# Mutating a nanobody against a mycobacterial DUF222 protein

Target, a DUF222 domain-containing protein from Mycobacterium sp. URHB0044: MFDGSECELIEVMGEATRDESTATAQRLLAVGRLYARRAVELAQWNTWRTDVTAEVAAEVSAAQNVSHARAVGQINYGRTLCERLPMVATVFLRGTIDFRMVSTIIA

Starting nanobody: QVKLEESGGGLVQAGRSLRLSCAASEHILRVAYMGWFRQAPGKERESVAVISWHLGFTSYADSVKGRFTISRDNAKKTLYLQMNSLKPEDTAVYYCAARQNPDSEFDSWGQGTQVTVSS

Modelled complex:
Amino acid sequence: MFDGSECELIEVMGEATRDESTATAQRLLAVGRLYARRAVELAQWNTWRTDVTAEVAAEVSAAQNVSHARAVGQINYGRTLCERLPMVATVFLRGTIDFRMVSTIIA
Amino acid sequence: QVKLEESGGGLVQAGRSLRLSCAASEHILRVAYMGWFRQAPGKERESVAVISWHLGFTSYADSVKGRFTISRDNAKKTLYLQMNSLKPEDTAVYYCAARQNPDSEFDSWGQGTQVTVSS
Repeated sequence: MFDGSECELIEVMGEATRDESTATAQRLLAVGRLYARRAVELAQWNTWRTDVTAEVAAEVSAAQNVSHARAVGQINYGRTLCERLPMVATVFLRGTIDFRMVSTIIA
Repeated sequence: QVKLEESGGGLVQAGRSLRLSCAASEHILRVAYMGWFRQAPGKERESVAVISWHLGFTSYADSVKGRFTISRDNAKKTLYLQMNSLKPEDTAVYYCAARQNPDSEFDSWGQGTQVTVSS
């Protein structure tokens, strides 16, 4: 597959690392944005028993084939990035920090 | 709780427009969702429009879609409701409301402003 010099291999690793971070950012921000959209939509039902987290966690679980607990975790990160830390979200989308760093900033 | 104060209500002829404002007393409505509700005499209070403060997503009751527009100005900490093509059925007391946790009920409410639409 890679028939290049050592420089090409180093370049591939760097690009793949940035791409992984960017994809993680896109996934979590999509979850956070879905949460905000459902939060306003469900308010129109005027049902007093609207559980936005449960609704979105079910959708995330189905879309990503992950457990409920993992879906709730993604909601928490996505909400924080979208609603409180948009500058961190911007840097995360560029792929210049990874999820470990983001989780430390949020914790 | 956020302190909320509505203004802009009044008596208006059907087909005309009004713009309601809601001033928030606190600077930061972190993870806040805000909305306009209304209650006509003898009816239950109903949701009119809701906005996610930080992201700007909106939703509207079917009865007002295409006629009402919710918006906000973050710098002024103010929520708006532009009400166009008003109908007598829109006559109600309009309330501004806020919540920080969308899994709970709206827990901060203004005193309300009367909107009366005459035919």

The starting nanobody lies along the target helix spanning R33 to Q44, and also reaches the W48–T53 and C82–R84 stretches. Numbering is sequential along each chain. All structures and binding effects here are computed predictions, not measurements.

Mutations are always in the nanobody, and the residues they contact are the target's. Each mutant is compared with the parent sequence, the best so far.

## 1. F57Y+N101F

Q: CDR2's F57 rests on R33, A36 and R37, while CDR3's N101 has no steady partner. What does F57Y+N101F do?

A: It ranks far worse. No reliable pose emerges, so neither mutation can be singled out.

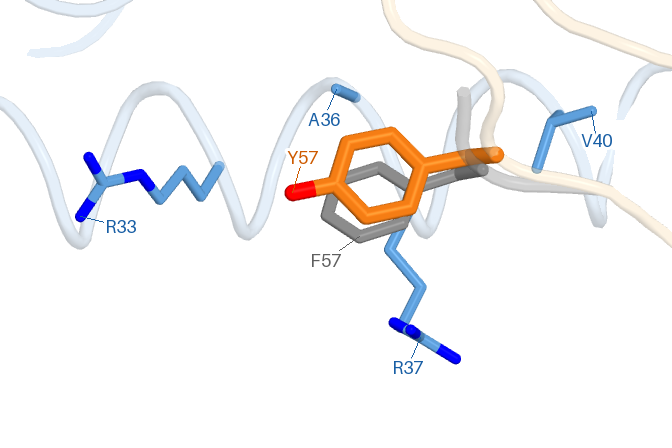
F57Y near target R33, A36, R37 and V40, with the old side chain gray, the new one orange and the target blue. These views use one predicted model apiece and draw its polar contacts as dashes; the text counts only contacts that most of the models share.

## 2. A32S+Y33L

Q: In CDR1, A32 lacks a steady contact and Y33 covers A36, A39 and V40. How does A32S+Y33L fare?

A: It is predicted to be advantageous and becomes the parent sequence. S32 grazes R79, and L33 keeps only A39. Nanobody V50, L55 and F106 gain packing, though S59 and A61 lose hydrogen bonds. The smaller leucine may let its neighbours settle closer.

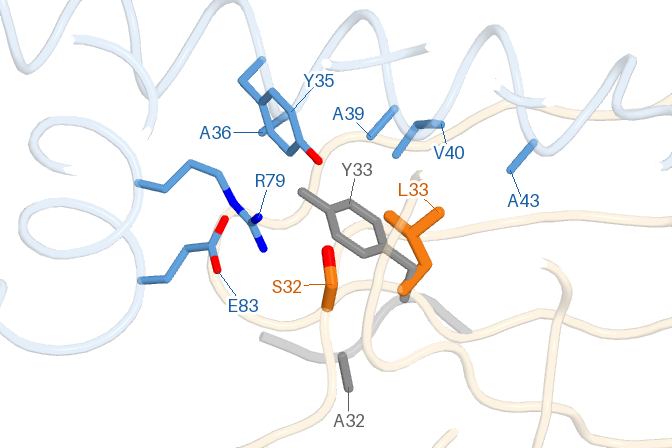
A32S+Y33L near target A36, A39, V40 and R79.

## 3. S32T+I51V

Q: S32 brushes R79, and CDR2's I51 brushes V40. Does S32T+I51V matter?

A: It is predicted to be tolerated, and the parent sequence stays. Both light contacts persist and T32 also grazes E83, as might be expected of conservative changes at the margins.

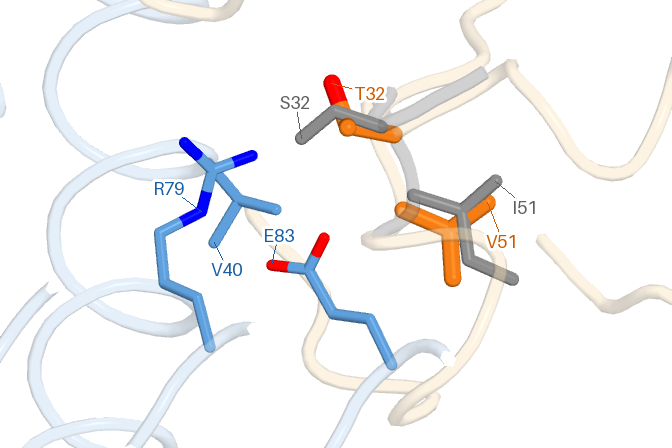
S32T+I51V with target V40, R79 and E83.

## 4. N101F

Q: N101 now just reaches Y35. What about N101F alone?

A: This mutant ranks worse. F101 finds no steady partner, perhaps leaving a hydrophobic ring exposed.

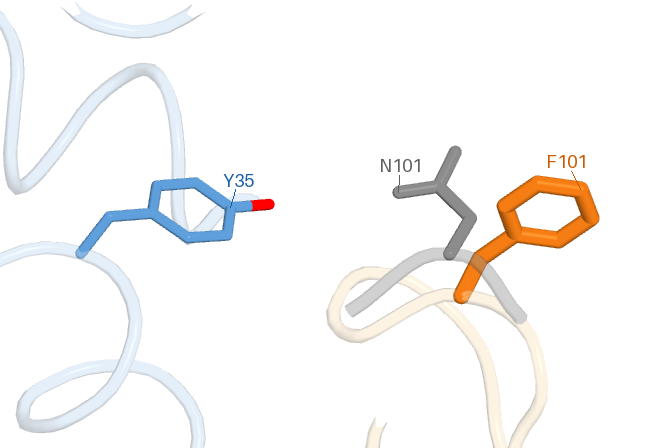
N101F beside target Y35.

## 5. D103R+E105I

Q: In CDR3, D103 hydrogen-bonds to T53 and the V52 backbone, and E105 leans on W48. What follows from D103R+E105I?

A: The pair is predicted to be damaging. Neither new residue holds a contact, and nanobody P102 leaves A39. Arginine probably cannot replace aspartate as a hydrogen-bond acceptor.

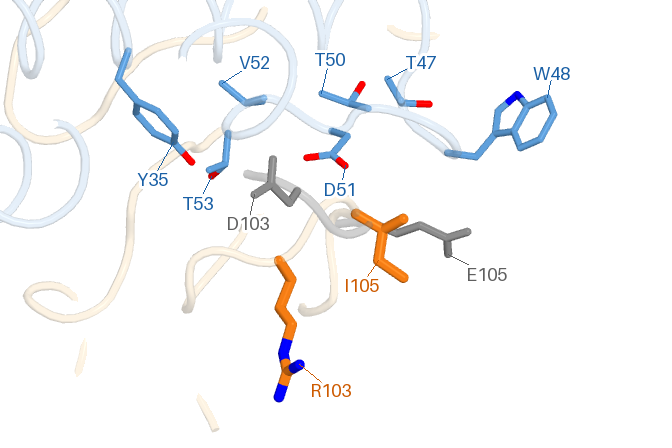
D103R+E105I near target W48, V52 and T53.

## 6. F57S+P102D

Q: F57 covers R33, A36 and R37, and CDR3's P102 sits against Y35, A39 and V52. How does F57S+P102D compare?

A: It ranks worse. D102 forms a salt bridge with R79, but S57 only skims the helix and nanobody D103 loses its bonds to the target backbone. The new charge pair apparently cannot cover these losses.

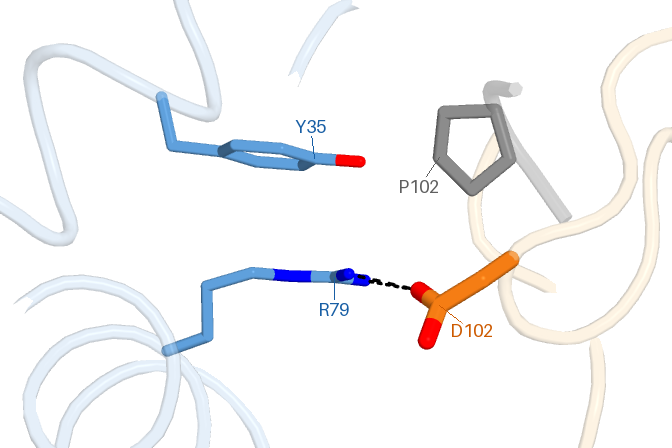
P102D near target Y35 and R79, with the old binder laid onto the new pose.

## 7. F57A+P102H

Q: With the same contacts at stake, what does F57A+P102H do?

A: The prediction is severely damaging. A57 retains only R37, H102 grazes Y35 and R79, and nanobody D103 lets go of T53. Thinner packing at both positions is the likely cost.

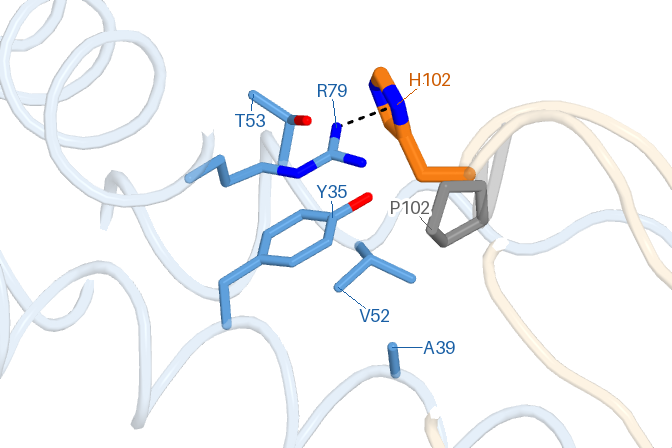
P102H near target Y35, A39, V52 and R79.

## 8. L33T+F57L

Q: L33 rests on A39, and F57 on R33, A36 and R37. What comes of L33T+F57L?

A: It ranks about level, so the parent sequence stays. L57 keeps phenylalanine's partners, T33 brushes V40, and nanobody S59 and A61 gain hydrogen bonds. Position 57 may need hydrophobic bulk more than an aromatic ring.

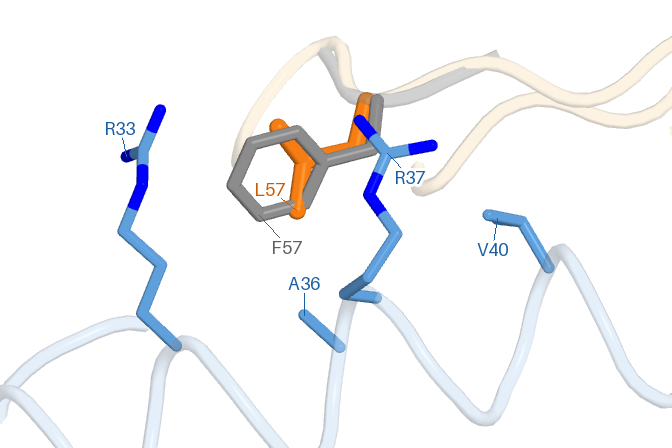
F57L against target R33, A36, R37 and V40.

## 9. V50E

Q: CDR2's V50 nestles against V40, A43 and Q44. What is the effect of V50E?

A: The mutant ranks far worse and has no dependable pose. Burying a charge against this mostly nonpolar patch is probably costly.

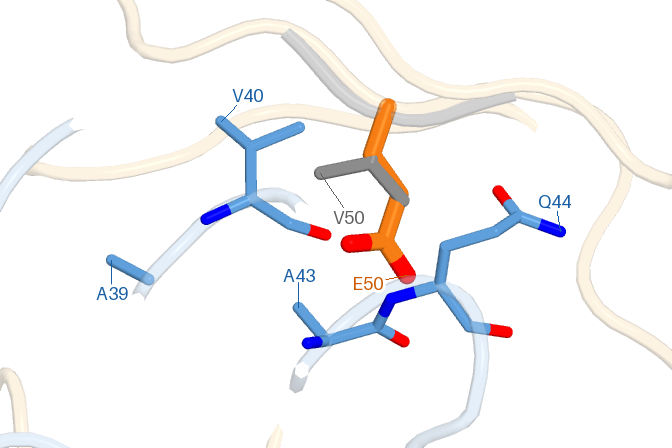
V50E laid onto the earlier design's pose, near target V40, A43 and Q44.

## 10. L29D

Q: CDR1's L29 makes glancing contact with R84. How does L29D do?

A: It ranks better and becomes the parent sequence. D29 has no steady partner, so contacts do not explain the gain. Longer-range attraction to R84 is one possibility.

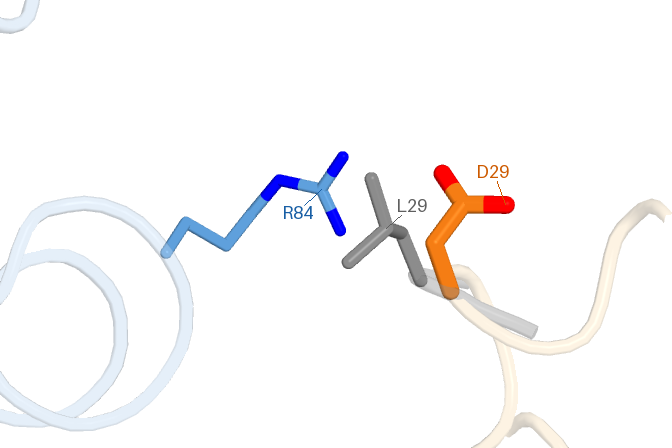
L29D near target R84.

## 11. N101F

Q: N101 has no steady partner in this parent sequence. What does N101F do here?

A: It is predicted to be damaging. The ring again finds nothing to hold, and nanobody L55 loses R33 and E83, suggesting a disturbance beyond CDR3.

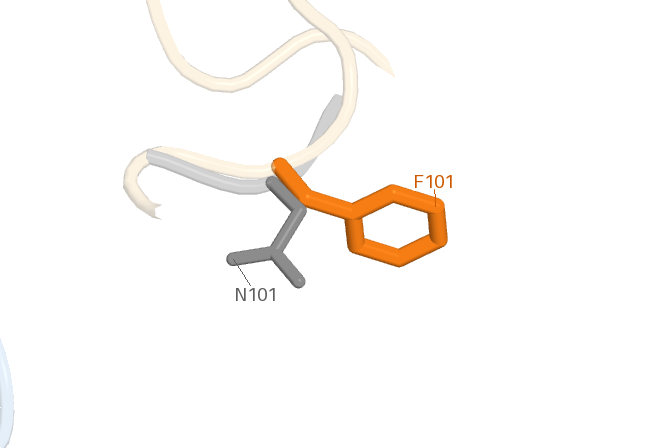
N101F, with no target residue close enough to draw.

## 12. F57W

Q: F57 still spans R33, A36 and R37. Where does F57W rank?

A: It ranks far worse. W57 keeps A36 and R37 but misses R33, and nanobody L55 loses E83. The double ring is probably too large to seat well.

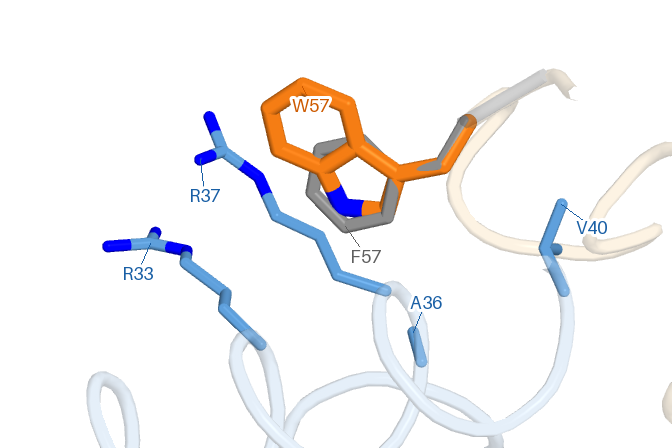
F57W against target R33, A36, R37 and V40.

## 13. H54N+L55Y

Q: In CDR2, H54 lies against E83, and L55 against R33, A36, C82 and E83. What about H54N+L55Y?

A: This pair is predicted to be strongly damaging, although nanobody D103 gains a hydrogen bond to Y35. N54 only grazes E83, and Y55 loses it while keeping the rest. Looser packing around E83 may be responsible.

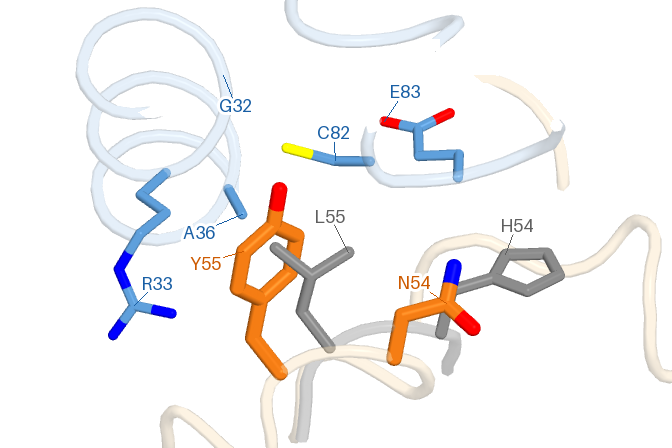
H54N+L55Y near target R33, A36, C82 and E83.

## 14. N101F+P102D

Q: N101 lacks a steady partner, and P102 rests on Y35 and A39. What does N101F+P102D do?

A: It is predicted to be advantageous and becomes the parent sequence. The pose shifts: F101 packs against R79, T80, E83 and R84, and its backbone hydrogen-bonds to R79. Nanobody S32 gains a hydrogen bond to E83, while D102 has no steady contact. Since N101F alone ranks worse, replacing the rigid proline may free the loop to deliver the ring.

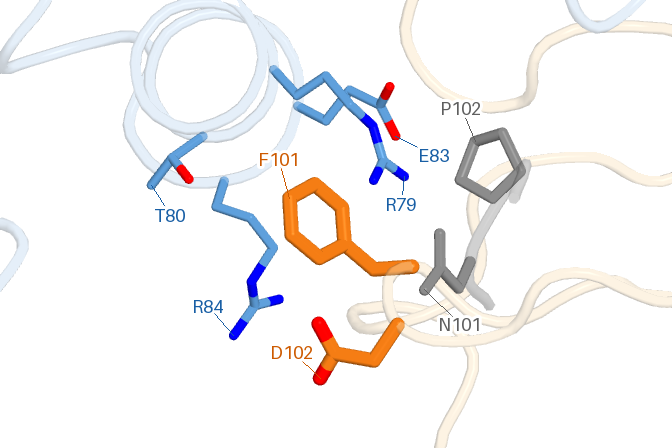
N101F+P102D near target R79, T80, E83 and R84, with the old binder laid onto the new pose.

## 15. F101P+F106W

Q: F101 occupies the R79–R84 patch, and CDR3's F106 brushes A43. How does F101P+F106W fare?

A: It ranks far worse. W106 still brushes A43, but P101 only grazes R79, and nanobody D29 and S32 lose hydrogen bonds. Losing the ring is the likelier cause, and a new salt bridge from D102 to R79 does not compensate.

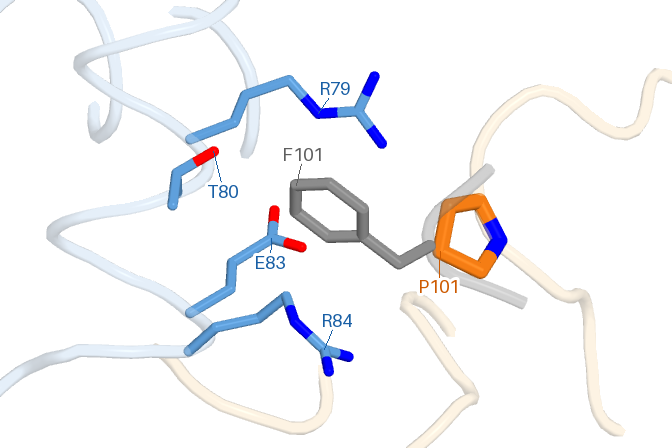
F101P near target R79, T80, E83 and R84.

## 16. S52R+E105D

Q: CDR2's S52 lightly meets A36 and V40, and E105 now forms a salt bridge with R49. What results from S52R+E105D?

A: The pair is predicted to be severely damaging, with no trustworthy pose. A long, charged arginine may not fit against the helix.

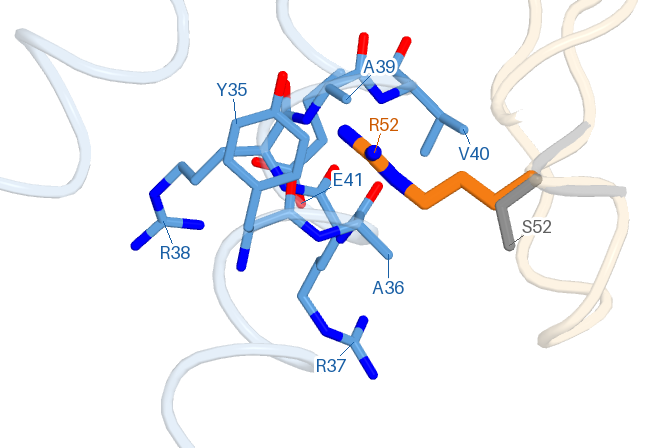
S52R laid onto the earlier design's pose, near target A36, R37 and V40.

## 17. R30D+E105D

Q: CDR1's R30 sits near the like-charged R84, and E105 pairs with R49. What does R30D+E105D change?

A: It is predicted to be tolerated, and the parent sequence stays. D30 and D102 form salt bridges with R84, but the shorter D105 loses R49, and D29 loses a backbone hydrogen bond to R84. These may cancel out. The result also points to S52R as the main problem in mutant 16.

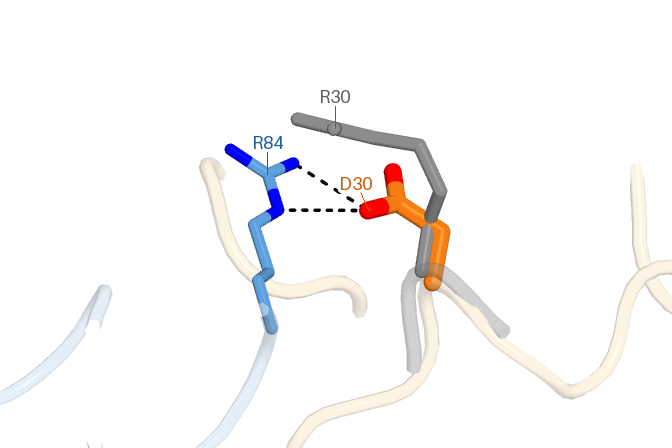
R30D beside target R84.

## 18. L33Y+F101N

Q: L33 rests on A39, and F101 on R79, T80, E83 and R84. What happens when L33Y+F101N restores the starting residues?

A: The mutant ranks far worse. Y33 touches A39 and V40, but N101 holds nothing, and nanobody D29, L55 and S59 lose contacts. This fits an important role for F101, though Y33 may share the cost.

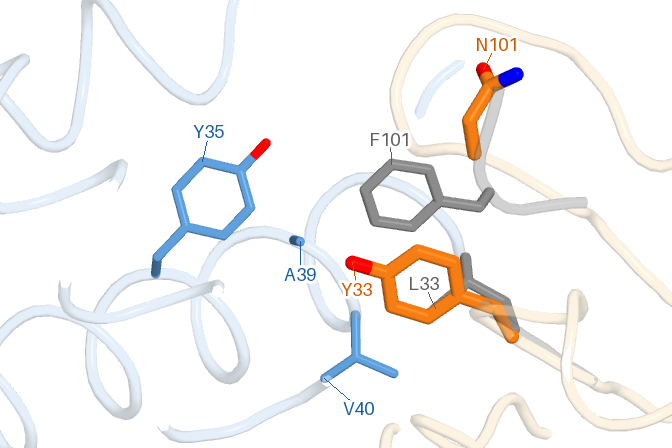
L33Y+F101N near target Y35, A39 and V40, with the old binder laid onto the new pose.

## What this target wants

The best design is mutant 14, carrying L29D+A32S+Y33L+N101F+P102D. It ranks far better than the start, and its interface is predicted with confidence.

Final sequence: QVKLEESGGGLVQAGRSLRLSCAASEHIDRVSLMGWFRQAPGKERESVAVISWHLGFTSYADSVKGRFTISRDNAKKTLYLQMNSLKPEDTAVYYCAARQFDDSEFDSWGQGTQVTVSS

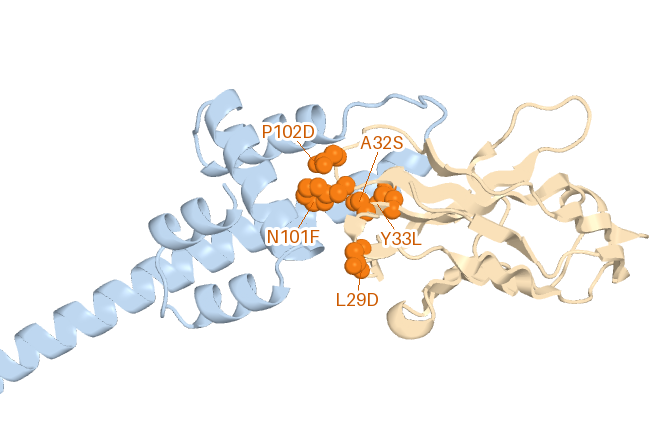
The final complex, with the target pale blue, the binder pale orange and the changed side chains as orange spheres.

The predictions favor hydrophobic side chains along the target's R33–Q44 helix: leucine at nanobody position 33, valine at 50, and phenylalanine or perhaps leucine at 57. They favor keeping H54 on target E83, L55 on target A36 and C82, and a small residue at 52. Nanobody S47, S59 and A61 supply hydrogen bonds to target Q44.

At the target's R79–R84 patch, they favor phenylalanine at nanobody position 101, but only with P102D among the variants tried. Nearby, aspartate suits position 29, and serine at 32 bonds to target E83.

They argue against a charge at 50, tryptophan or very small residues at 57, and giving up packing for a salt bridge.